The target is methylated-DNA--protein-cysteine methyltransferase from Actinomycetes bacterium.

Target sequence: MAKALIDTPIGALTVIANDVGVCRVWFGDLNENATGTAVADAHLETALTQLREYFDGERTSFDVTIDRSGRAGFRGEVLDALETVSFGQTTTYGDLAARAGRPKAARAVGSAMATNPIAIIVPCHRVLPTGGGVGQFGGGVPAKEWLLRREGSLD

Starting minibinder: SHLSPEVRRELEEIRRLAEGLEPDDREGHERIERSVADGEDDSDEAQIAVLREMLKLGQKRSALRYLDVVENE

Modelled complex:
């Protein structure tokens, strides 16, 4: 697999790609960059370019091939629906549950958000608690706040 | 929805344990992604089991995010 670290205003991100596409965006440092196949390296390079553009304020959507192979069942439907929540918009756990076809399953949406393998590109930071506030995030609350402010969704 | 006192007590303990973890174990993150059920069993018992698995795998931020959802949604 191809791997690289990218420094961002929210800290280091580790980006991983395979022959299918980008499969991971993690918060934190992998100790070492790695090359993969030429195909995996190309997927990785495209994602790094677009993430830099996003963090620099130059990009509001991603045109990156991602690996969706882990998307089965309702969790898969939730992650698919999440991809339709655009830059500058937010949703709630309940509304995303309804959008994914099970309007009473806000908690199952929570499990899907908590385990999103491809942060930022698959925009789980746009999913907020129904009762208000920013809520928790895999990158920590300060990172979520930064992303939402960057997107114009938080003052 | 209202949580039973027993469930609330269990979630309080899970939160306390999660807050004591170090941030993110990358191997644990991959394992929890693979072990999370389809989300079709939404009982309190099933959700507590997922939270405890996240704790076992050292997934602090995943556990805290899911815990907030279980408590408030």
């Amino acid at each position: 697999m191809a791997k690289a670290l990218i420094d961002t205003p929210i800290g280091a991100l580790t980006v991983i790609a395979n022959d299918v596409g980008v499969c991971r965006v993690w918060f934190g440092d992998l100790n070492e960059n790695a090359t993969g196949t030429a195909v995996a390296d190309a997927h990785l390079e495209t994602a790094l370019t677009q993430l830099r553009e996003y963090f620099d304020g130059e990009r509001t959507s991603f045109d990156v091939t991602i690996d969706r192979s882990g998307r089965a069942g309702f969790r898969g439907e939730v992650l698919d629906a999440l991809e339709t929540v655009s830059f500058g918009q937010t949703t709630t756990y309940g509304d995303l549950a309804a959008r994914a076809g099970r309007p009473k399953a806000a908690r199952a949406v929570g499990s899907a958000m908590a385990t999103n393998p491809i942060a930022i590109i698959v925009p789980c930071h746009r999913v907020l608690p129904t009762g208000g506030g920013v809520g928790q995030f895999g990158g920590g609350v300060p990172a979520k706040e930064w992303l939402l402010r960057r997107e114009g969704s938080l003052d | 929805s209202h949580l039973s006192p027993e469930v609330r007590r269990e979630l309080e303990e899970i939160r306390r344990l999660a807050e004591g973890l170090e941030p993110d174990d990358r191997e644990g993150h991959e394992r929890i992604e693979r072990s999370v059920a389809d989300g079709e069993d939404d009982s309190d018992e099933a959700q507590i089991a997922v939270l405890r698995e996240m704790l076992k795998l050292g997934q602090k931020r995943s556990a805290l995010r899911y815990l907030d959802v279980v408590e408030n949604e």

All structures and binding outcomes here are computational predictions, and none has been measured.

## Round 1: E73Q

E73Q strongly disfavored predicted binding. The binder's final residue, E73, had rested against target Y93 and A106 and hydrogen-bonded to the side chain and backbone of T130. With glutamine, the binder could not be placed reliably, suggesting that those bonds depended on a carboxylate. The starting design remained the current lead.

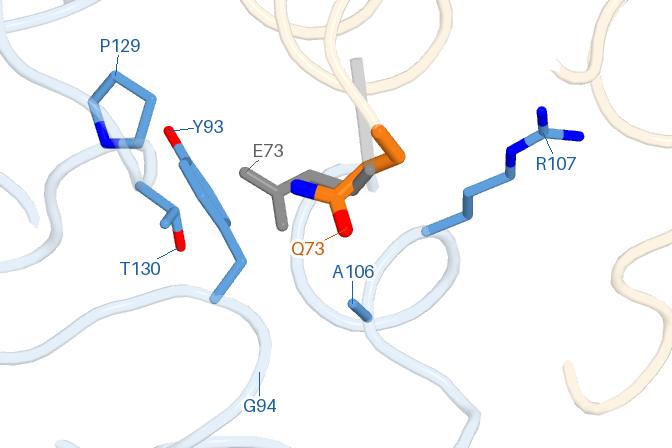
E73Q, with the old side chain in gray, the new one in orange, and target residues including Y93, A106 and T130 in blue. Here and below, any dashes link polar atoms that lie close in one sampled model; the text goes by what most predictions agree on, which may be fewer bonds.

## Round 2: R65E/V70P

With R65E/V70P, the binder was predicted to grip far more loosely than the current lead. In helix 4, R65 had hydrogen-bonded to target Y93 and nearby backbone, while the V70 backbone bonded to target R107. The variant had no convincing docked arrangement. Reversing a charge or putting proline in a helix could each have been responsible, and both were dropped.

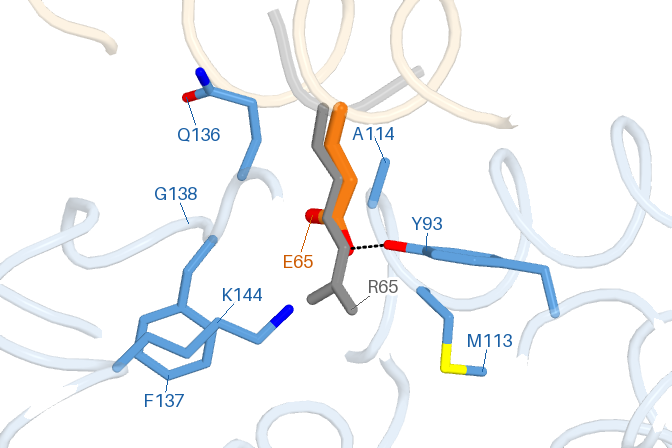
R65E among target Y93, M113, A114, Q136 and K144.

## Round 3: D38N/R65F

The computed binding call for D38N/R65F was a gain, and the pair became the current lead. F65 gave up arginine's hydrogen bonds but lay against target M113, A114 and Q136 through G138. An aromatic ring plausibly suited this surface, and it removed a positive charge near target K144. Binder loop residue 38 only grazed the target before and after, so F65 was the likelier contributor, though it was not tested alone.

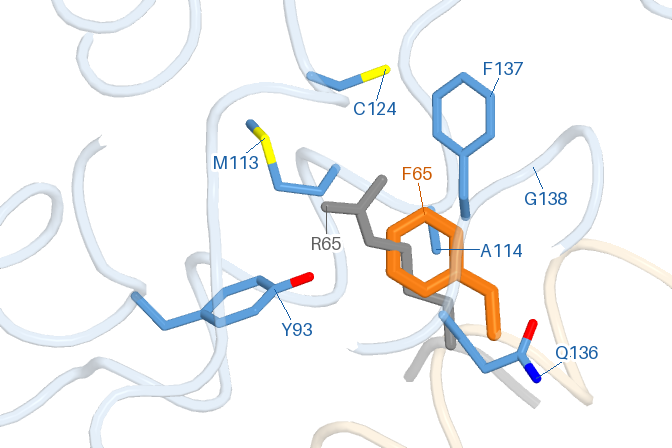
R65F beside target M113, A114, Q136, F137 and G138.

## Round 4: H29Y

Modelling placed H29Y below the current lead. In helix 2, H29 had hydrogen-bonded to target R24 and touched W26 and T115. Tyrosine reached instead for the target backbone at T115 and N116, leaving R24 and W26, while binder R26 lost target L30 and its salt bridge to E32. The new bonds apparently did not repay that disruption.

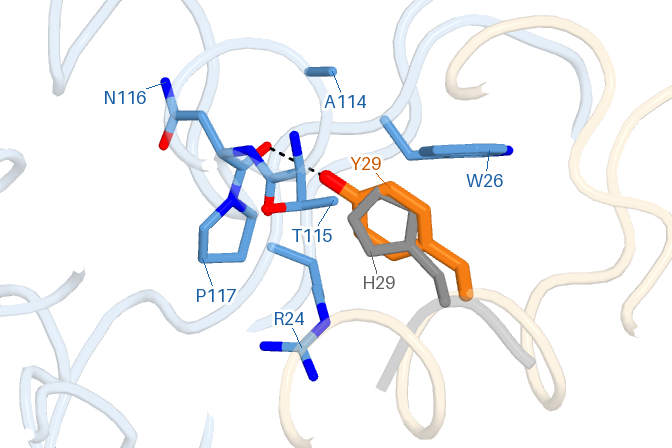
H29Y near target R24, W26, T115 and N116.

## Round 5: E30R

E30R was predicted to preserve affinity and was not adopted. It turned a helix 2 salt bridge with target R24 into a pairing of like charges, which would ordinarily be unfavorable. Either the bridge mattered little or new contacts compensated, such as binder I32 meeting target T115.

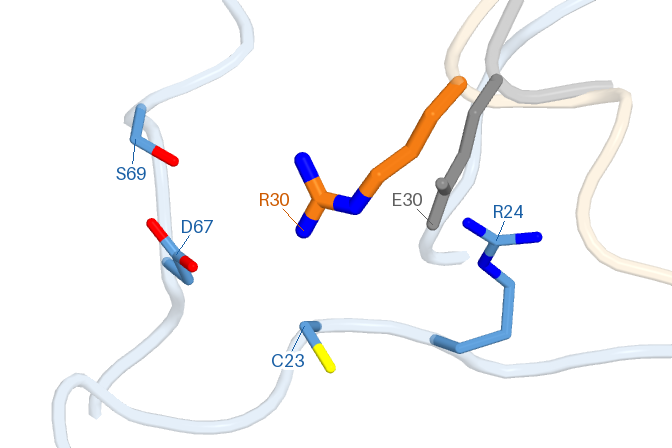
E30R with target C23, R24, D67 and S69.

## Round 6: F65Y/Y66R

F65Y/Y66R, in helix 4, disfavored predicted binding and was discarded. Y65 kept phenylalanine's contacts and added hydrogen bonds to target Y93 and the Q136 backbone. R66 gained a bond to target S111 but lost the old ring's packing against R107 and G110. Burying extra polar groups or losing that ring may have outweighed the added bonds, but the two mutations were not separated.

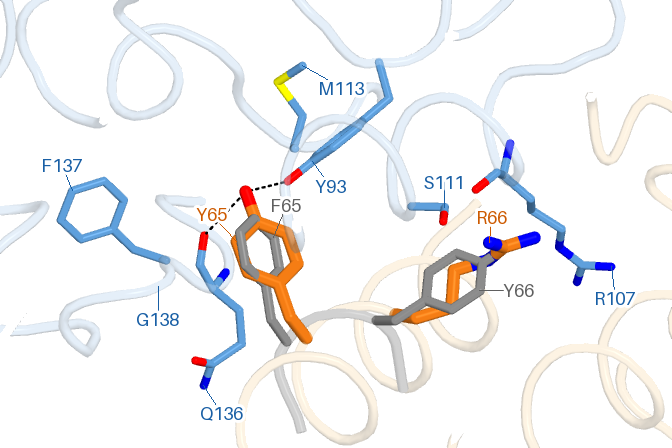
F65Y/Y66R alongside target Y93, R107, S111, M113 and Q136.

## Round 7: S62Y

Once S62Y was made, the modelled grip tightened, and this variant became the current lead. Serine in helix 4 had offered a hydrogen bond to the backbone of target A114. Tyrosine spread across target S111, A114 and T115 and bonded to S111. Fuller coverage of this target helix probably explained the gain, which came despite binder H29 and E30 losing their polar links to target R24.

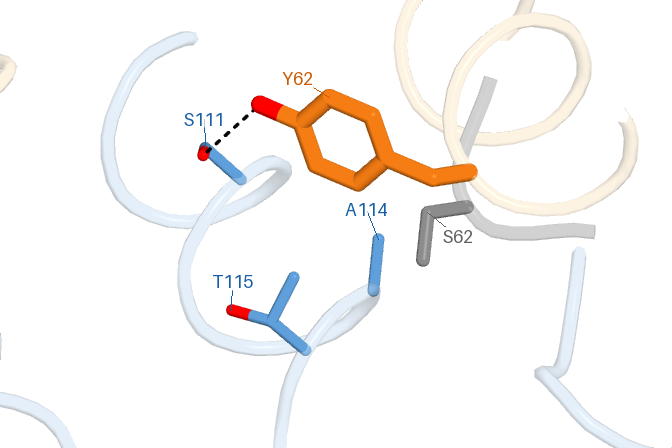
S62Y against target S111, A114 and T115.

## Round 8: R26Y/D42N

The predicted call for R26Y/D42N was a large loss. In helix 2, Y26 contacted target I16 and W26 and hydrogen-bonded to R24, but forfeited arginine's salt bridge with target E32. In the binder loop, N42 kept a backbone bond to target R107 but removed a negative charge beside K104 and R107. Either lost charge could have mattered, and neither mutation was kept.

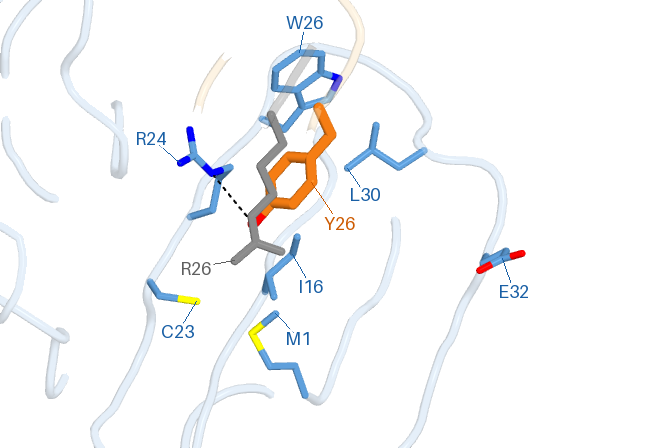
R26Y among target I16, R24, W26, L30 and E32.

## Round 9: D24I/R61H

The calculations put D24I/R61H far below the current lead. Binder loop residue D24 had touched target W26, and R61 in helix 4 had leaned on target G138. No dependable complex emerged for the variant, and those modest original contacts did not explain such a steep fall.

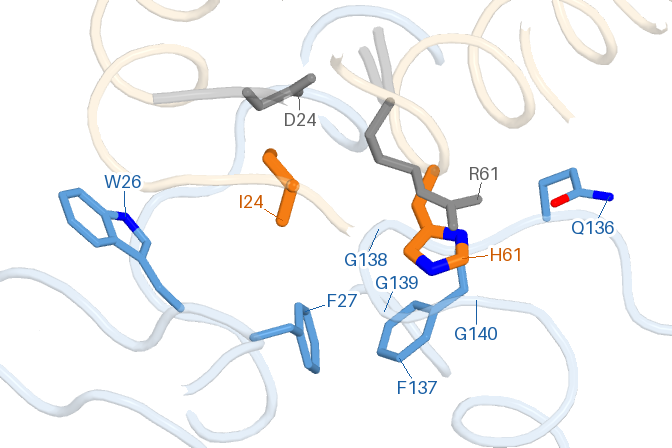
D24I/R61H with target W26, F27 and Q136 through G140.

## Round 10: R26L/V70E

R26L/V70E was predicted to lower affinity sharply. L26 stayed against target R24 and L30 and reached W26, but could not pair with E32. Binder E70 formed a salt bridge to target R107 in place of valine's packing and backbone bond. As in round 8, removing R26 accompanied a large loss, although a second mutation again obscured the cause.

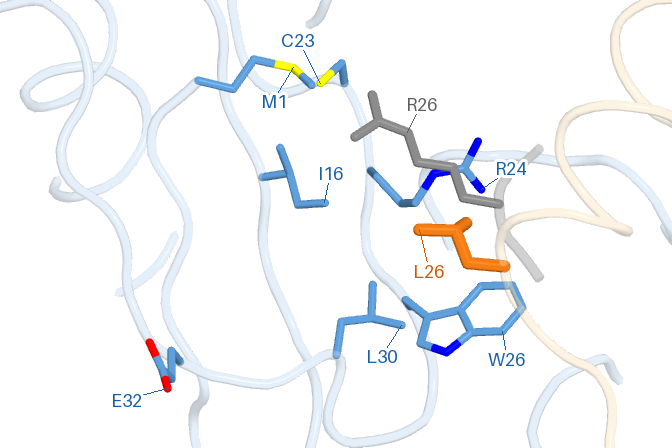
R26L near target R24, W26, L30 and E32.

## Round 11: R61F

R61F strongly disfavored modelled binding. Both side chains touched target G138, so the local contact did not account for the result. Contacts shifted elsewhere, including binder D24 leaving target W26. A flexible, charged side chain may suit this glycine-rich target loop better than a ring, which would also fit R61H in round 9.

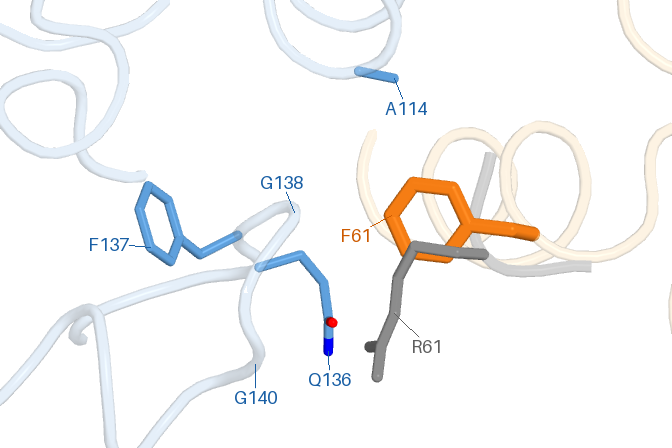
R61F beside target Q136, F137, G138 and G140.

## Round 12: D42E

With D42E, the binder was expected to hold the target much more loosely than the current lead did. Glutamate retained aspartate's contacts with target K104 and R107 and added hydrogen bonds to the R107 and A108 backbone. Meanwhile, binder R26, I32 and E33 lost contact with target M1, T115 and R75, respectively. The longer side chain may have nudged helix 2 out of position, though nothing local explained the size of the loss.

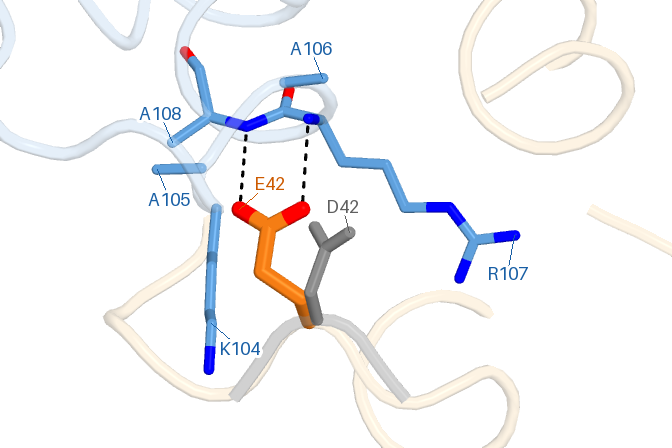
D42E next to target K104 through A108.

## Round 13: E73D

The computed call for E73D was a heavy loss. Aspartate kept the charge, yet the bound arrangement became uncertain. Being shorter, it probably could not reproduce glutamate's bonds to target T130 while resting on Y93. Together with round 1, this suggested that both charge and reach mattered.

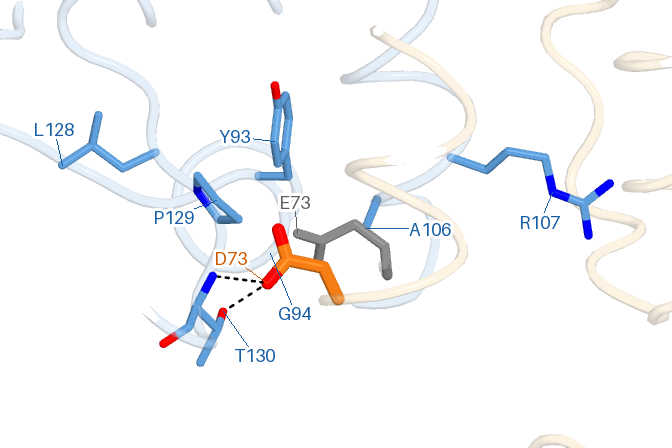
E73D near target Y93, A106, P129 and T130.

## Round 14: Y66F

Prediction placed Y66F above the current lead, which it replaced. Tyrosine had touched target S111, whereas phenylalanine covered G110 as well. Binder A37 also regained a backbone hydrogen bond with target F74, although binder Y62 lost its bond to S111. Removing the hydroxyl may have let the ring settle more closely over these small target residues.

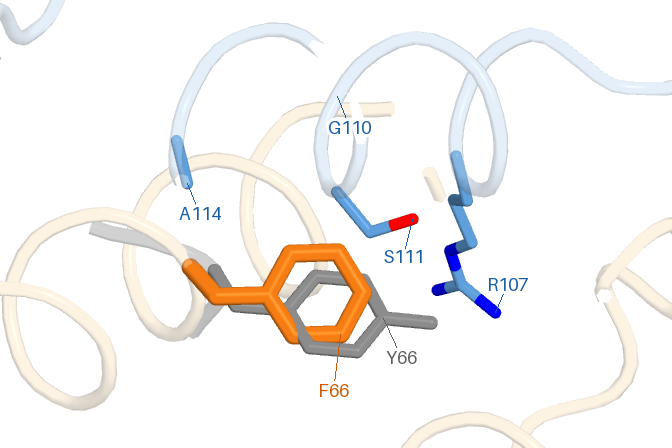
Y66F against target R107, G110, S111 and A114.

## Round 15: D25T/Q47S

D25T/Q47S was predicted to enhance affinity, and both mutations joined the current lead. In helix 3, Q47 had by this stage simply rested against target R107, while serine hydrogen-bonded to it. Binder loop residue 25 only brushed target W26 in either form. The serine bond was a plausible source of the gain, but neither mutation was tried separately.

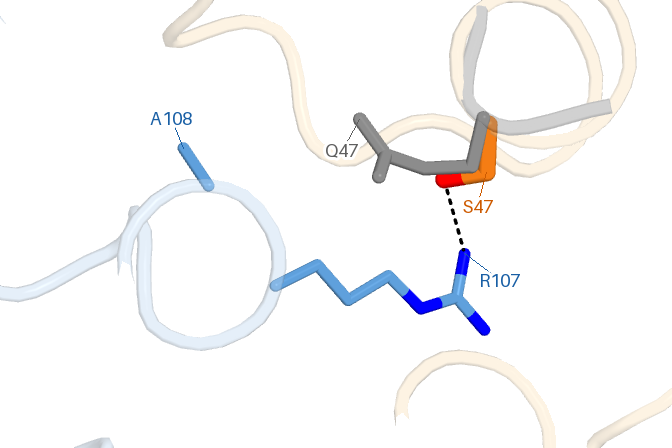
Q47S beside target R107 and A108.

## Round 16: E40T/N72R

E40T/N72R had a roughly neutral influence on predicted binding and was not kept. Binder loop residue E40 had touched target F74 and formed a salt bridge with R102, whereas threonine merely skimmed A108. In helix 4, R72 reached target P129, where asparagine had made no consistent contact. The effects may have cancelled, or both may have been small.

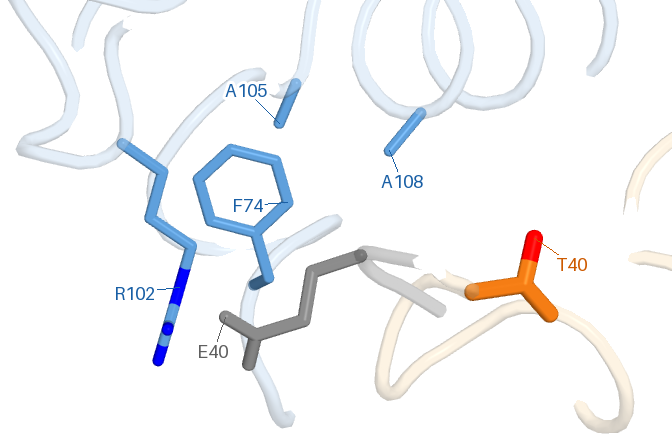
E40T with target F74, R102, A105 and A108.

## Round 17: G39Q/E45A

After G39Q/E45A, the expected grip was about as tight as before, so the current lead stayed. Binder loop residue 39 remained at the fringe of target F74 and A108, and residue 45 in helix 3 had no lasting target contact either way. Both apparently contributed little to the interface.

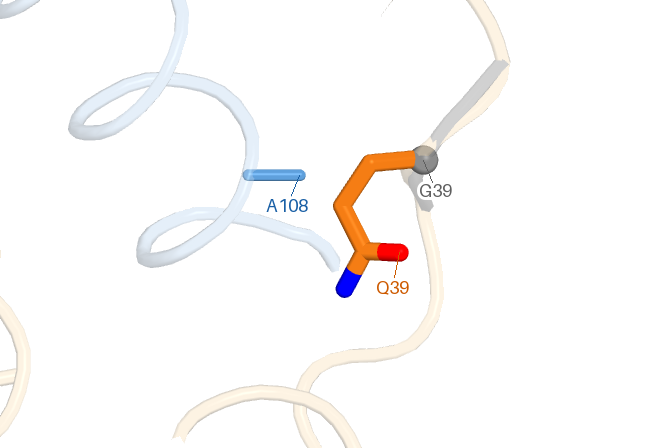
G39Q near target A108.

## Round 18: F65A/E73Q

The predicted call for F65A/E73Q was a loss. Alanine kept only target A114 from the broad patch beneath F65, and Q73 stayed on target Y93 but lost the bonds to T130. Either could have weakened the modelled binding. Unlike in round 1, a complex could still be placed with Q73, perhaps because the rest of the interface had improved.

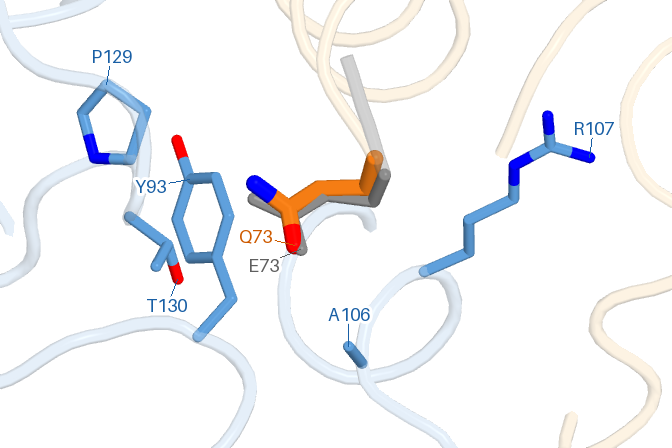
E73Q beside target Y93, A106, P129 and T130.

## What the predictions favor

The best design came from round 15 and carried D25T/D38N/Q47S/S62Y/R65F/Y66F. Its predicted binding was far better than that of the starting design.

Final sequence: SHLSPEVRRELEEIRRLAEGLEPDTREGHERIERSVANGEDDSDEASIAVLREMLKLGQKRYALFFLDVVENE

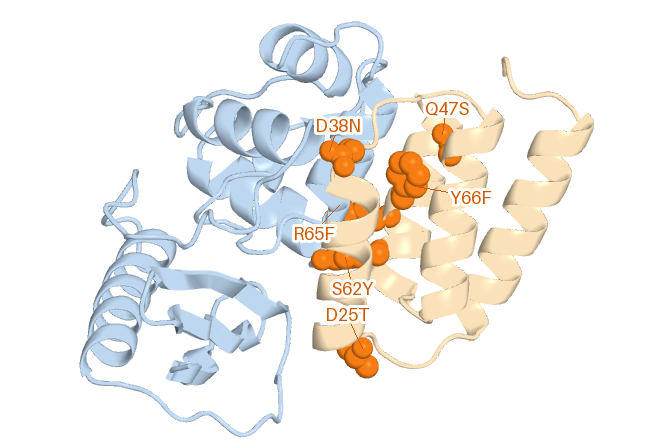
The final complex, with the target in pale blue, the binder in pale orange and side chains that differ from the start as orange spheres.

The predictions favor an aromatic face on binder helix 4: Y62 over target A114 and T115, F65 against M113, A114 and Q136 through G138, and F66 over G110 and S111. Single mutations support the choices at 62 and 66, while the case for F65 rests on paired ones.

Around that face, they favor polar side chains of the appropriate length. Binder D42, D44 and S47 surround target R107, and binder E73 reaches target T130. Arginine is worth retaining at binder position 61 and probably at 26, where it pairs with target E32. Binder H29, beside target W26, is preferred over tyrosine. Binder positions 30, 39, 40, 45 and 72 tolerated the mutations tried.

The changes to avoid are lengthening D42, shortening or neutralizing E73, and putting a ring at 61. Less certainly, the predictions also argue against removing the rings at 65 and 66 or replacing V70 with proline or glutamate. They give little support to adding hydrogen bonds or salt bridges at the expense of existing packing.